Reading a nanobody interface on an S24 family peptidase, one mutant at a time

The target is an S24 family peptidase from Klebsiella pneumoniae, and its sequence is: MRDDGQLPRAAQVKSQDTDAFRIDVLDLVVSAGPGIVNQEFVEILHSVEYAPAEARHMFDGRKAENIRIINVRGDSMSGTIEPGDLLFVDISVKSFDGDGIYAFLYDDTAHVKRLQKMKDKLLVISDNKSYAAWDPIEKDEMNRVFVFGKVIGSMPQTYRKHG
The starting nanobody, numbered sequentially from its first residue, is: QVQLQESGGGLEQPGGSLRLSCATSGVDFGNAHMGWYRQAPGKQRELVATFPTNGYTDYADFVEGRFTISRDNAKNTVYLQMNGLRPEDTAVYYCHANVLIIELGRTEDYWGQGTQVTVSS

Structure prediction before any mutation:
Amino acid sequence: MRDDGQLPRAAQVKSQDTDAFRIDVLDLVVSAGPGIVNQEFVEILHSVEYAPAEARHMFDGRKAENIRIINVRGDSMSGTIEPGDLLFVDISVKSFDGDGIYAFLYDDTAHVKRLQKMKDKLLVISDNKSYAAWDPIEKDEMNRVFVFGKVIGSMPQTYRKHG
Amino acid sequence: QVQLQESGGGLEQPGGSLRLSCATSGVDFGNAHMGWYRQAPGKQRELVATFPTNGYTDYADFVEGRFTISRDNAKNTVYLQMNGLRPEDTAVYYCHANVLIIELGRTEDYWGQGTQVTVSS
């Protein structure tokens, strides 16, 4: 008889709820450099599932439907986000809502950068200080900017084979 | 499918007013930069006003405070209030949407069919 650290089979009425934290990985790349046009990417590549307790901790109670995983290329955010990391993005954030790291389009190219509010303009900052900051995005340039979402976390991708 | 339908054009006297409407379907304003463009005979289409997703509206220099773009989310409608009309405002006015496709990480442009504004000289 297996031991019962688990819910009874009657809680299987809720088994569909336990598979609820599924996050889509988009066929989308953002650049920590000059930007990337994602014209060749079309749809969801796959999804990643997290245990509900782990997801609650990792994502501060955000709904799975509001989170996407995307890839980053380039090193302008190195020290914070490394090339090849997976980015967890809250796509319910559709505009600047406070200092932080954002995935956004600027003139149809995709970027990941730190944004900071300075009066009525946005500073666009590379965490790798070998890169110059952009000229700030002015209030009258907002039609050139689409906030794709706010980066809530990142995950290094490192695999070591031991067998 | 995104669709944009303008209305409200017509003939006006100099100094008069018109309000253009752009009824939208299939547009999520949280993912779209909306705008008005115009095209006079023999000229290229030119920007009049923008209403980006974050609400920071902007206007072409020639508007000079006479026009106001606005958005009614409940009615899925974008407006252009045109005051102080001048003969040089005579043109076909087009509603425009630049829509973010989140799953593709890119945008698409959509245009209405246009509404004629004529200001007598």
Every structure and every effect on binding described here was computed, by a model that predicts the complex and scores its interface; nothing was measured.

The first mutant carries P52A in CDR2 and E103L in CDR3. When introduced into this binder, the pair is predicted to impair binding to the target. In the starting design, the binder's P52 rests against M142 and N143 of the target, while E103 makes only light contact with the target's L26, V42 and R68. The model no longer places the mutant with confidence, so its new contacts can't be read. One possible reason is that E103L removes a negative charge near the positively charged R68, but the two substitutions were not separated. The starting design remains the incumbent.

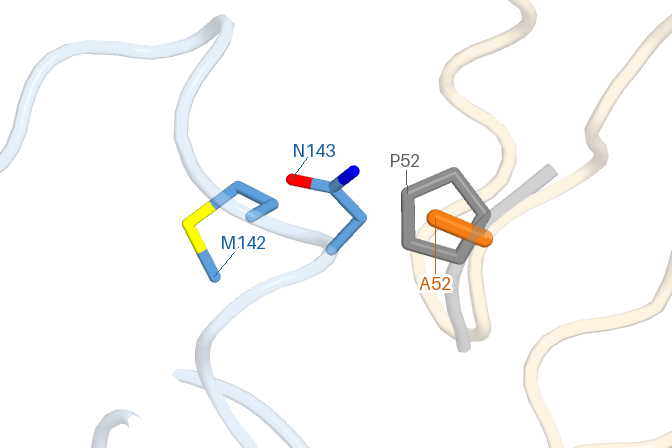
P52A in CDR2, with the old side chain in gray, the new one in orange, and target residues M142 and N143 in blue. The close-ups each come from a single predicted structure, whose polar contacts are dashed; some don't hold up in repeat predictions, and the text doesn't count them.

Next come H33F in CDR1 and Y56K in CDR2. What this pair does, basically, is reduce predicted binding, and by a large margin. The incumbent's H33 uses its side chain to hydrogen-bond to the backbone of the target's N143 and V145, and it also sits against N143 and F146. Y56 lies against the target's K139. Phenylalanine is similar in bulk to histidine but can't form those side-chain hydrogen bonds, which probably contributes to the loss. Y56K also brings a positive charge up to a lysine, so the blame can't be divided. The model finds no reliable placement, and the incumbent stays.

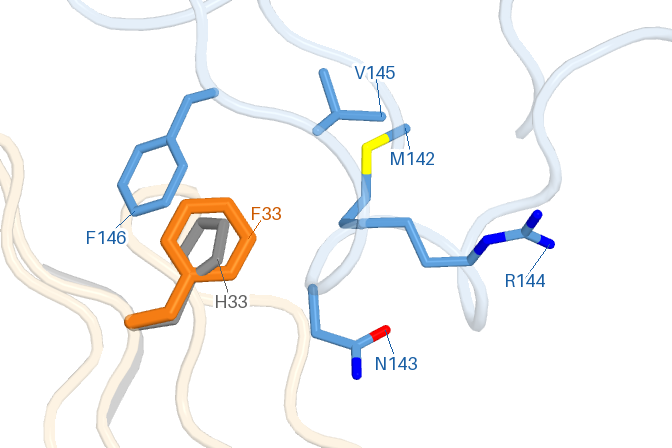
H33F laid onto the earlier design's pose, with target residues M142, N143, R144, V145 and F146.

The third mutant combines A32L in CDR1 with R106V in CDR3. Should the binder carry both, its affinity for the target is predicted to fall a long way. Neither original residue does much at the interface: the binder's A32 only grazes the target's F146, and R106 lightly meets N38, Q39, F41 and L105. The substitutions put a bulkier side chain at 32 and a shorter, uncharged one at 106. The old contacts are too slight to explain so large a drop, and the mutant has no trustworthy pose to inspect. The incumbent is unchanged.

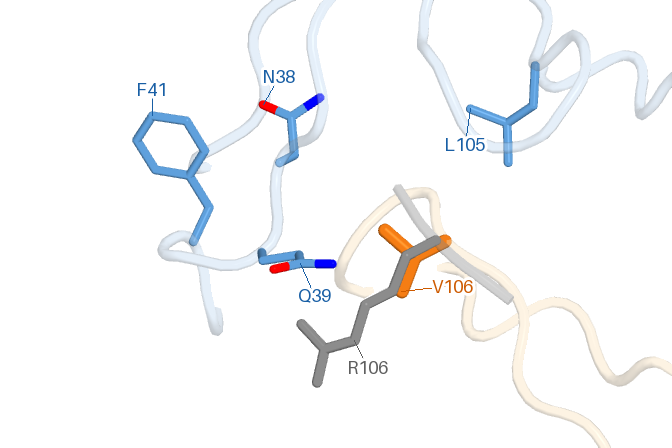
R106V laid onto the earlier design's pose, with target residues N38, Q39, F41 and L105.

N54W and Y56Q, both in CDR2, are tried together next. Under this pair, the predicted affinity of the binder does not move appreciably. N54 in the incumbent touches the target's M142; W54 keeps that contact and spreads onto S95, F96 and L122. Q56 stays against K139, as Y56 did, and adds a hydrogen bond to it. More contact doesn't translate into a better prediction here, and the contacts don't show why. The incumbent is retained.

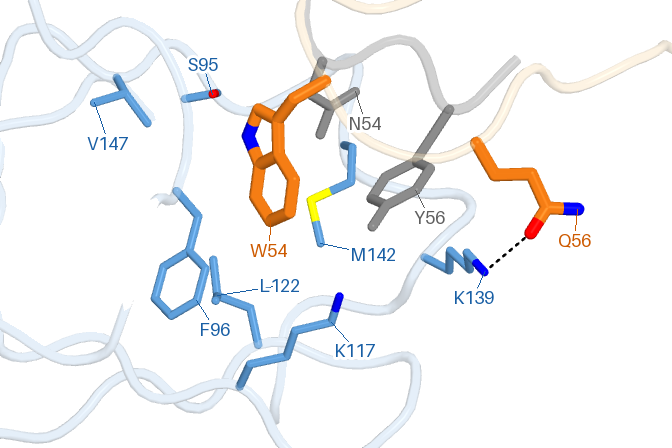
N54W and Y56Q, with target residues S95, F96, K117, L122, K139, M142 and V147.

The next mutant has G30D in CDR1 and P52S in CDR2. The thing to know about this pair is that it is predicted to leave the interaction with the target about as it was. The binder's G30 has only a light touch on the target's K94, whereas D30 settles against it, a sensible pairing of negative with positive. S52 keeps P52's contact with M142 but loses N143. Elsewhere, the binder's N54 comes away from M142 and L100 from L105. A plausible reading is that the gain in charge pairing and these small losses cancel. The incumbent holds.

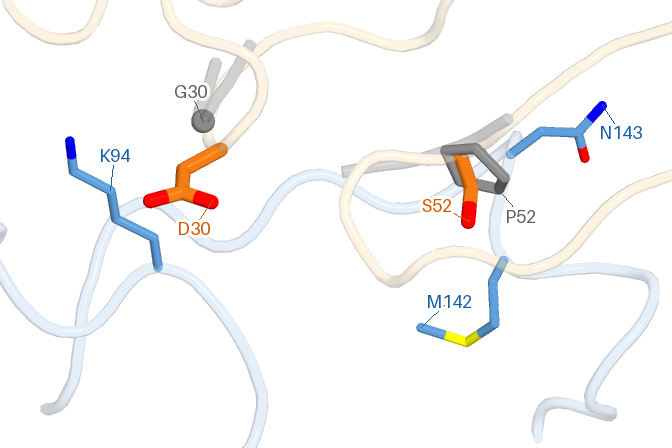
P52S and G30D, with target residues K94, M142 and N143.

Attention moves to CDR3 with L100V and I102Y. The double mutant's predicted affinity for the target decreased greatly. In the incumbent, L100 sits against L105 and F146 of the target, and I102 against F148, so both are nonpolar side chains on nonpolar neighbors. Valine is shorter than leucine, while tyrosine is larger than isoleucine and carries a polar hydroxyl. The likely problem is a poorer match to this greasy surface, though the model gives no dependable pose and the two changes can't be told apart. The incumbent stays.

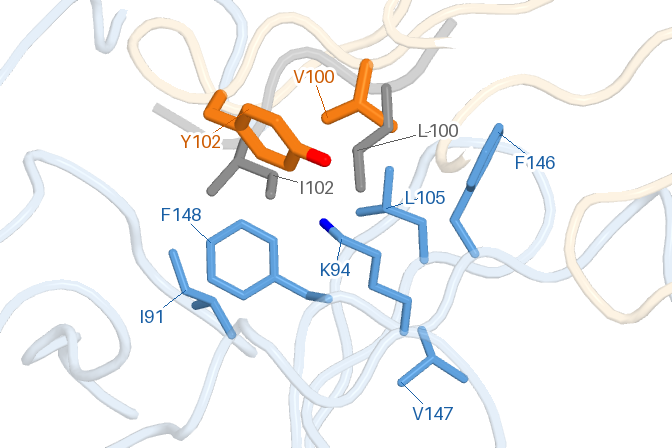
L100V and I102Y laid onto the earlier design's pose, with target residues I91, K94, L105, F146, V147 and F148.

P52L and T53V change two neighbors in CDR2. When introduced into this binder, they are predicted to improve binding to the target. L52 keeps P52's contacts with M142 and N143, and V53 keeps T53's contact with F146 while also reaching K94. The binder's N54 loses its contact with M142. The gain probably comes from more nonpolar side chain set against M142 and F146 of the target, but the pair shares the credit. This mutant becomes the incumbent, so L52 and V53 are carried forward.

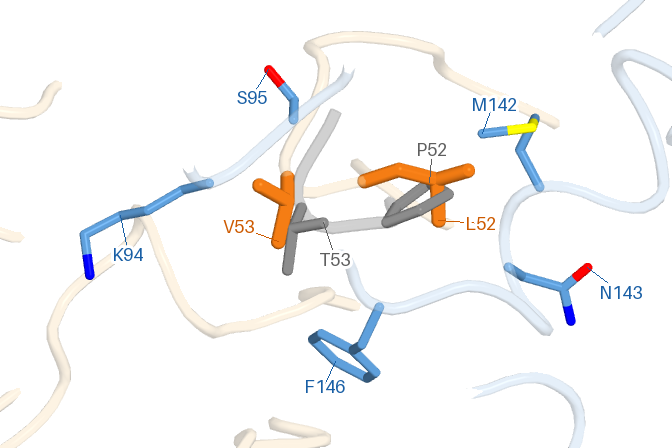
P52L and T53V, with target residues K94, S95, M142, N143 and F146.

On that new background come G30Y in CDR1 and Y56F in CDR2. What they do together, basically, is reduce predicted binding. The binder's G30 only brushes the target's K94, and Y30 rests more fully on it. Y56 now hydrogen-bonds to K117 and lies against K139 and M142; F56, lacking the hydroxyl, keeps only K139. It is tempting to blame the lost hydrogen bond, but the bulky new tyrosine at 30 arrived at the same time, and the contacts don't decide between them. The incumbent is kept.

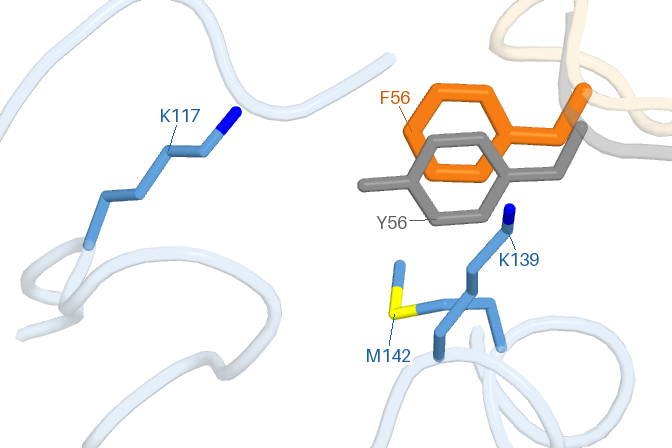
Y56F, with target residues K117, K139 and M142.

G30A and A32P both fall in CDR1. Should the binder carry them, its affinity for the target is predicted to rise. A30 and P32 both settle against the target's K94, and P32 also meets S95, where G30 and A32 had made only slight contacts. The whole pose shifts as well: the binder's L52 trades N143 for K139, and V53 forms a backbone-to-backbone hydrogen bond with F96 and reaches M142 while leaving K94. H33 no longer rests on N143. The fuller contact around K94 may help, but with the pose moving, neither substitution can claim the gain alone. A30 and P32 join the incumbent.

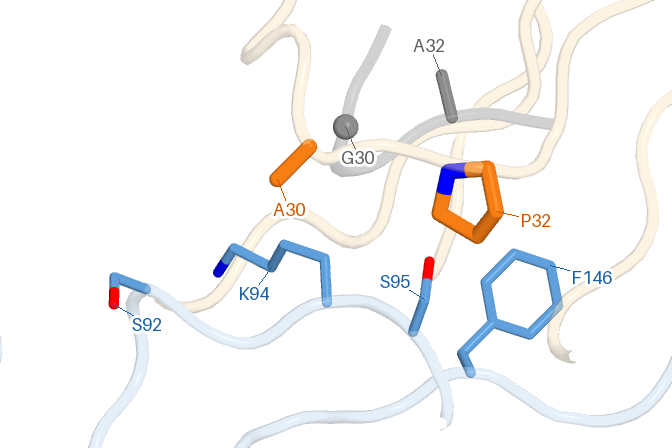
G30A and A32P, with target residues S92, K94, S95 and F146.

The next pair is D28Q in CDR1 and Y56S in CDR2. Under these substitutions, the predicted affinity of the binder moves upward. This is instructive, because S56 has no steady contact with the target, whereas Y56 had hydrogen-bonded to K117 and sat against D120. The binder's N54 also loses a hydrogen bond to the backbone of D120, and A30 leaves K94. Q28 merely grazes E65, but its neighbor F29 now settles onto N66, I91 and S92. That new seat for an aromatic side chain may outweigh what was lost. Q28 and S56 are carried forward in the new incumbent.

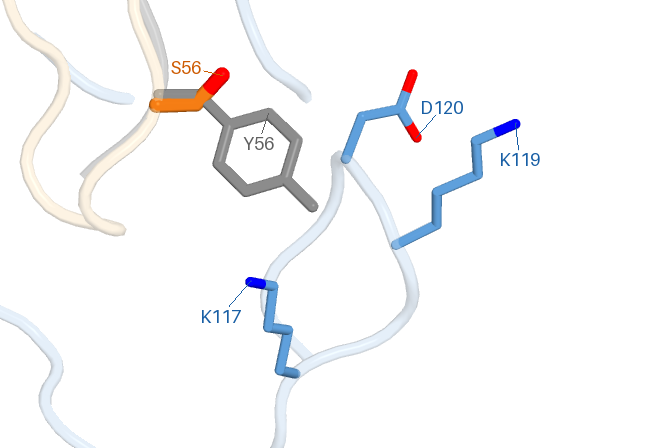
Y56S, with target residues K117, K119 and D120.

T57D in CDR2 and R106I in CDR3 follow. The thing to know about this pair is that it is predicted to weaken the interaction with the target. The contacts offer little explanation. T57 has a slight contact with the target's K139, and D57 has the same, even though a negative charge near a lysine ought to be welcome. R106 only skims Q39, and I106 has no lasting contact at all. The incumbent remains in place.

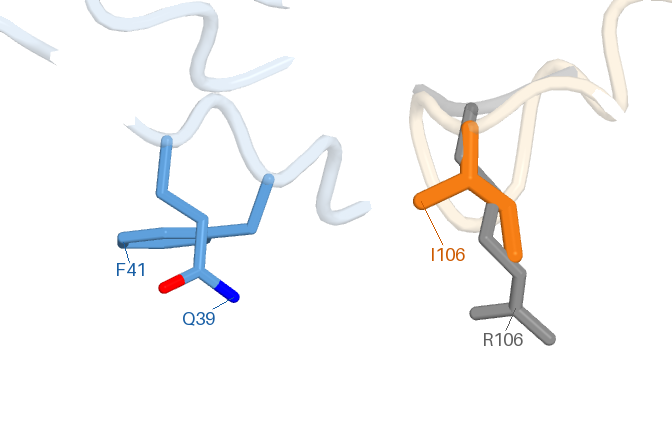
R106I, with target residues Q39 and F41.

N54E in CDR2 is paired with L104R in CDR3. The double mutant's affinity for the target was, by prediction, roughly maintained. E54 stays against L122 and M142, as N54 did, and its backbone gains a hydrogen bond to the target's K117. L104 had only light contact with F41 and V42, and R104 loses even that. Little of substance is removed, which probably explains the flat result. The incumbent is not replaced.

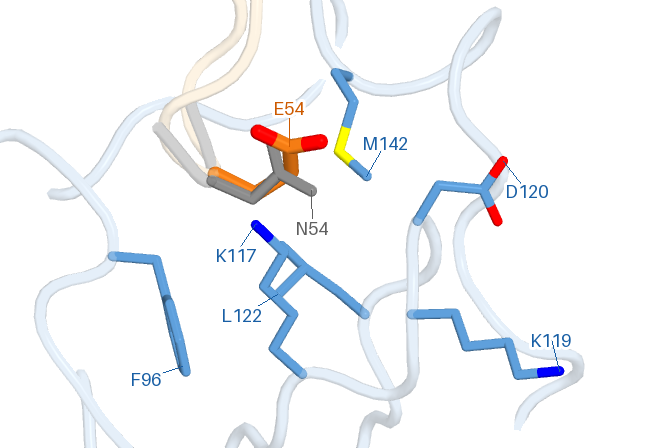
N54E, with target residues F96, K117, K119, D120, L122 and M142.

V53I in CDR2 and T107I in CDR3 each make a nonpolar side chain larger or put one in place of a polar one. When introduced into this binder, they are predicted to have almost no effect on binding to the target. I53 keeps everything V53 had, namely the backbone-to-backbone hydrogen bond with F96 and the contacts with M142 and V145, and adds L122. I107 keeps F146 and adds L105. Perhaps these spots are already well enough filled that a little more bulk buys nothing. The incumbent continues.

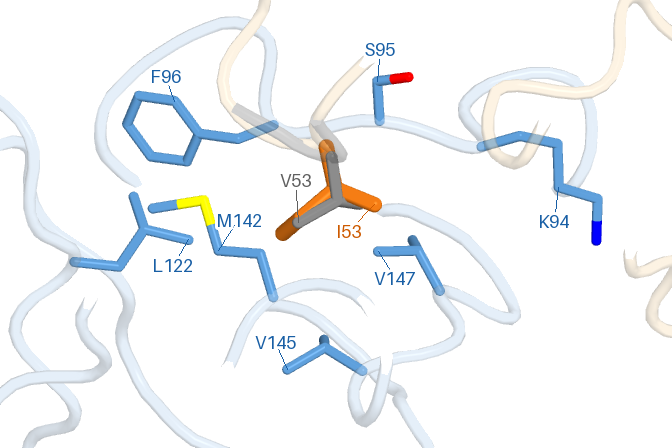
V53I, with target residues K94, S95, F96, L122, M142, V145 and V147.

L100F and I102P return to CDR3. What this pair does, basically, is reduce predicted binding, and severely. In the incumbent, L100 touches L105, F146 and F148 of the target, and I102 touches I91, K94 and F148. F100 keeps only L105, and P102 has just a faint contact with F41 and V42. The larger ring at 100 probably fits less well than leucine did, though I102P could be equally responsible. The incumbent stands.

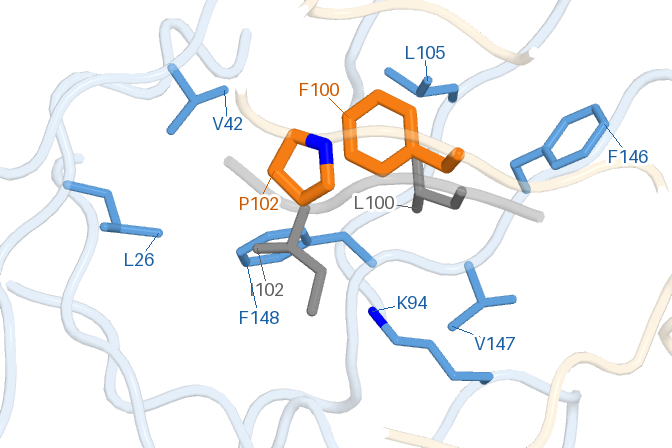
L100F and I102P, with target residues L26, V42, K94, L105, F146, V147 and F148.

N54L in CDR2 comes with I102D in CDR3. Should the binder carry both, its affinity for the target is predicted to fall sharply. L54 actually gains company, adding F96, K117, D120 and K121 to the L122 and M142 that N54 already had. D102, however, gives up I91, K94 and F148 and rests on F41 instead. The binder's E103 picks up L26 and F148, and L104 picks up L28. A charged aspartate is a poor stand-in for isoleucine among nonpolar residues, which is the likelier cause, though not an isolated one. The incumbent survives.

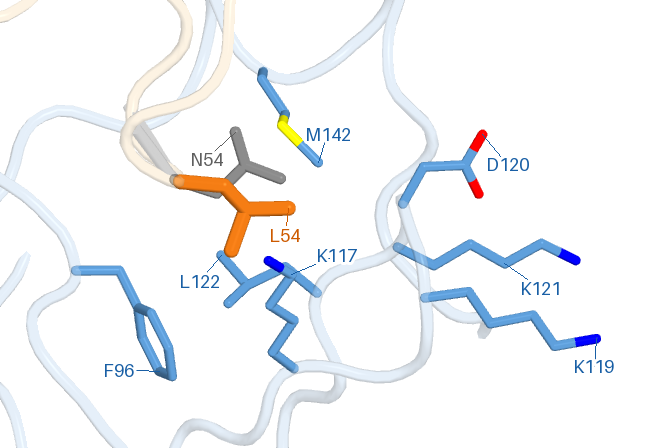
N54L, with target residues F96, K117, K119, D120, K121, L122 and M142.

F29K in CDR1 and L104I in CDR3 make up the next mutant. Under this pair, the predicted affinity of the binder moves downward. F29 lies against N66, I91, S92 and K94 of the target; K29 holds none of them steadily. I104 keeps L104's light contacts with F41 and V42 and adds a faint one with E40, while the binder's P32 gains S95. The loss plausibly reflects swapping an aromatic ring for a positive charge close to the target's own K94. The incumbent is not displaced.

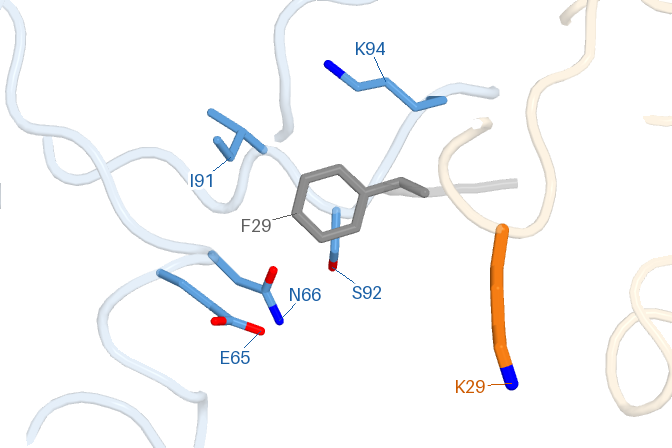
F29K, with target residues E65, N66, I91, S92 and K94.

With all the mutants told, the best design is the one that took up D28Q and Y56S on top of P52L, T53V, G30A and A32P. It is predicted to be far better than the starting design, and its sequence is: QVQLQESGGGLEQPGGSLRLSCATSGVQFANPHMGWYRQAPGKQRELVATFLVNGSTDYADFVEGRFTISRDNAKNTVYLQMNGLRPEDTAVYYCHANVLIIELGRTEDYWGQGTQVTVSS

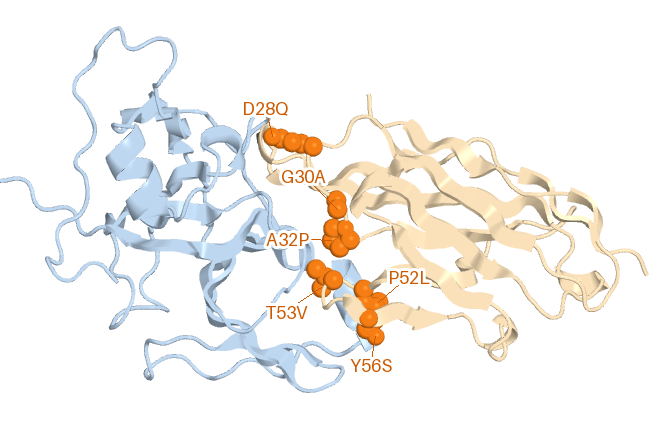
The whole final complex, with the target in pale blue, the binder in pale orange, and the side chains that differ from the start as orange spheres.

What the predictions favor for this target is a mostly nonpolar binder surface with a few well-placed polar contacts. In CDR3, keep L100 against the target's L105, F146 and F148, and I102 against I91, K94 and F148. Tyrosine, proline and aspartate at 102 all came with large predicted losses, though always beside another substitution, and 100 was changed only together with 102. In CDR1, an aromatic residue at 29 suits the patch around N66, I91 and S92, and lysine there looks unwise. H33 is worth keeping for its hydrogen bond to the backbone of V145. A small residue at 30 and proline at 32 belong to the best design, while tyrosine at 30 and leucine at 32 appeared only in losing pairs.

In CDR2, medium-sized aliphatic side chains at 52 and 53 suit the ground near M142 and V145, and isoleucine does about as well as valine at 53. Position 54 seems tolerant, since tryptophan and glutamate each left the prediction about level. Position 56 needs no contact of its own: serine sits in the best design, although lysine there, facing K139, came with a large loss. D58, never varied, forms a salt bridge with K139 in the final model and is sensibly left alone. Above all, avoid placing charge or ill-fitting bulk where L100 and I102 sit, and don't count contacts as if each were a gain, because several mutants added them without any predicted benefit.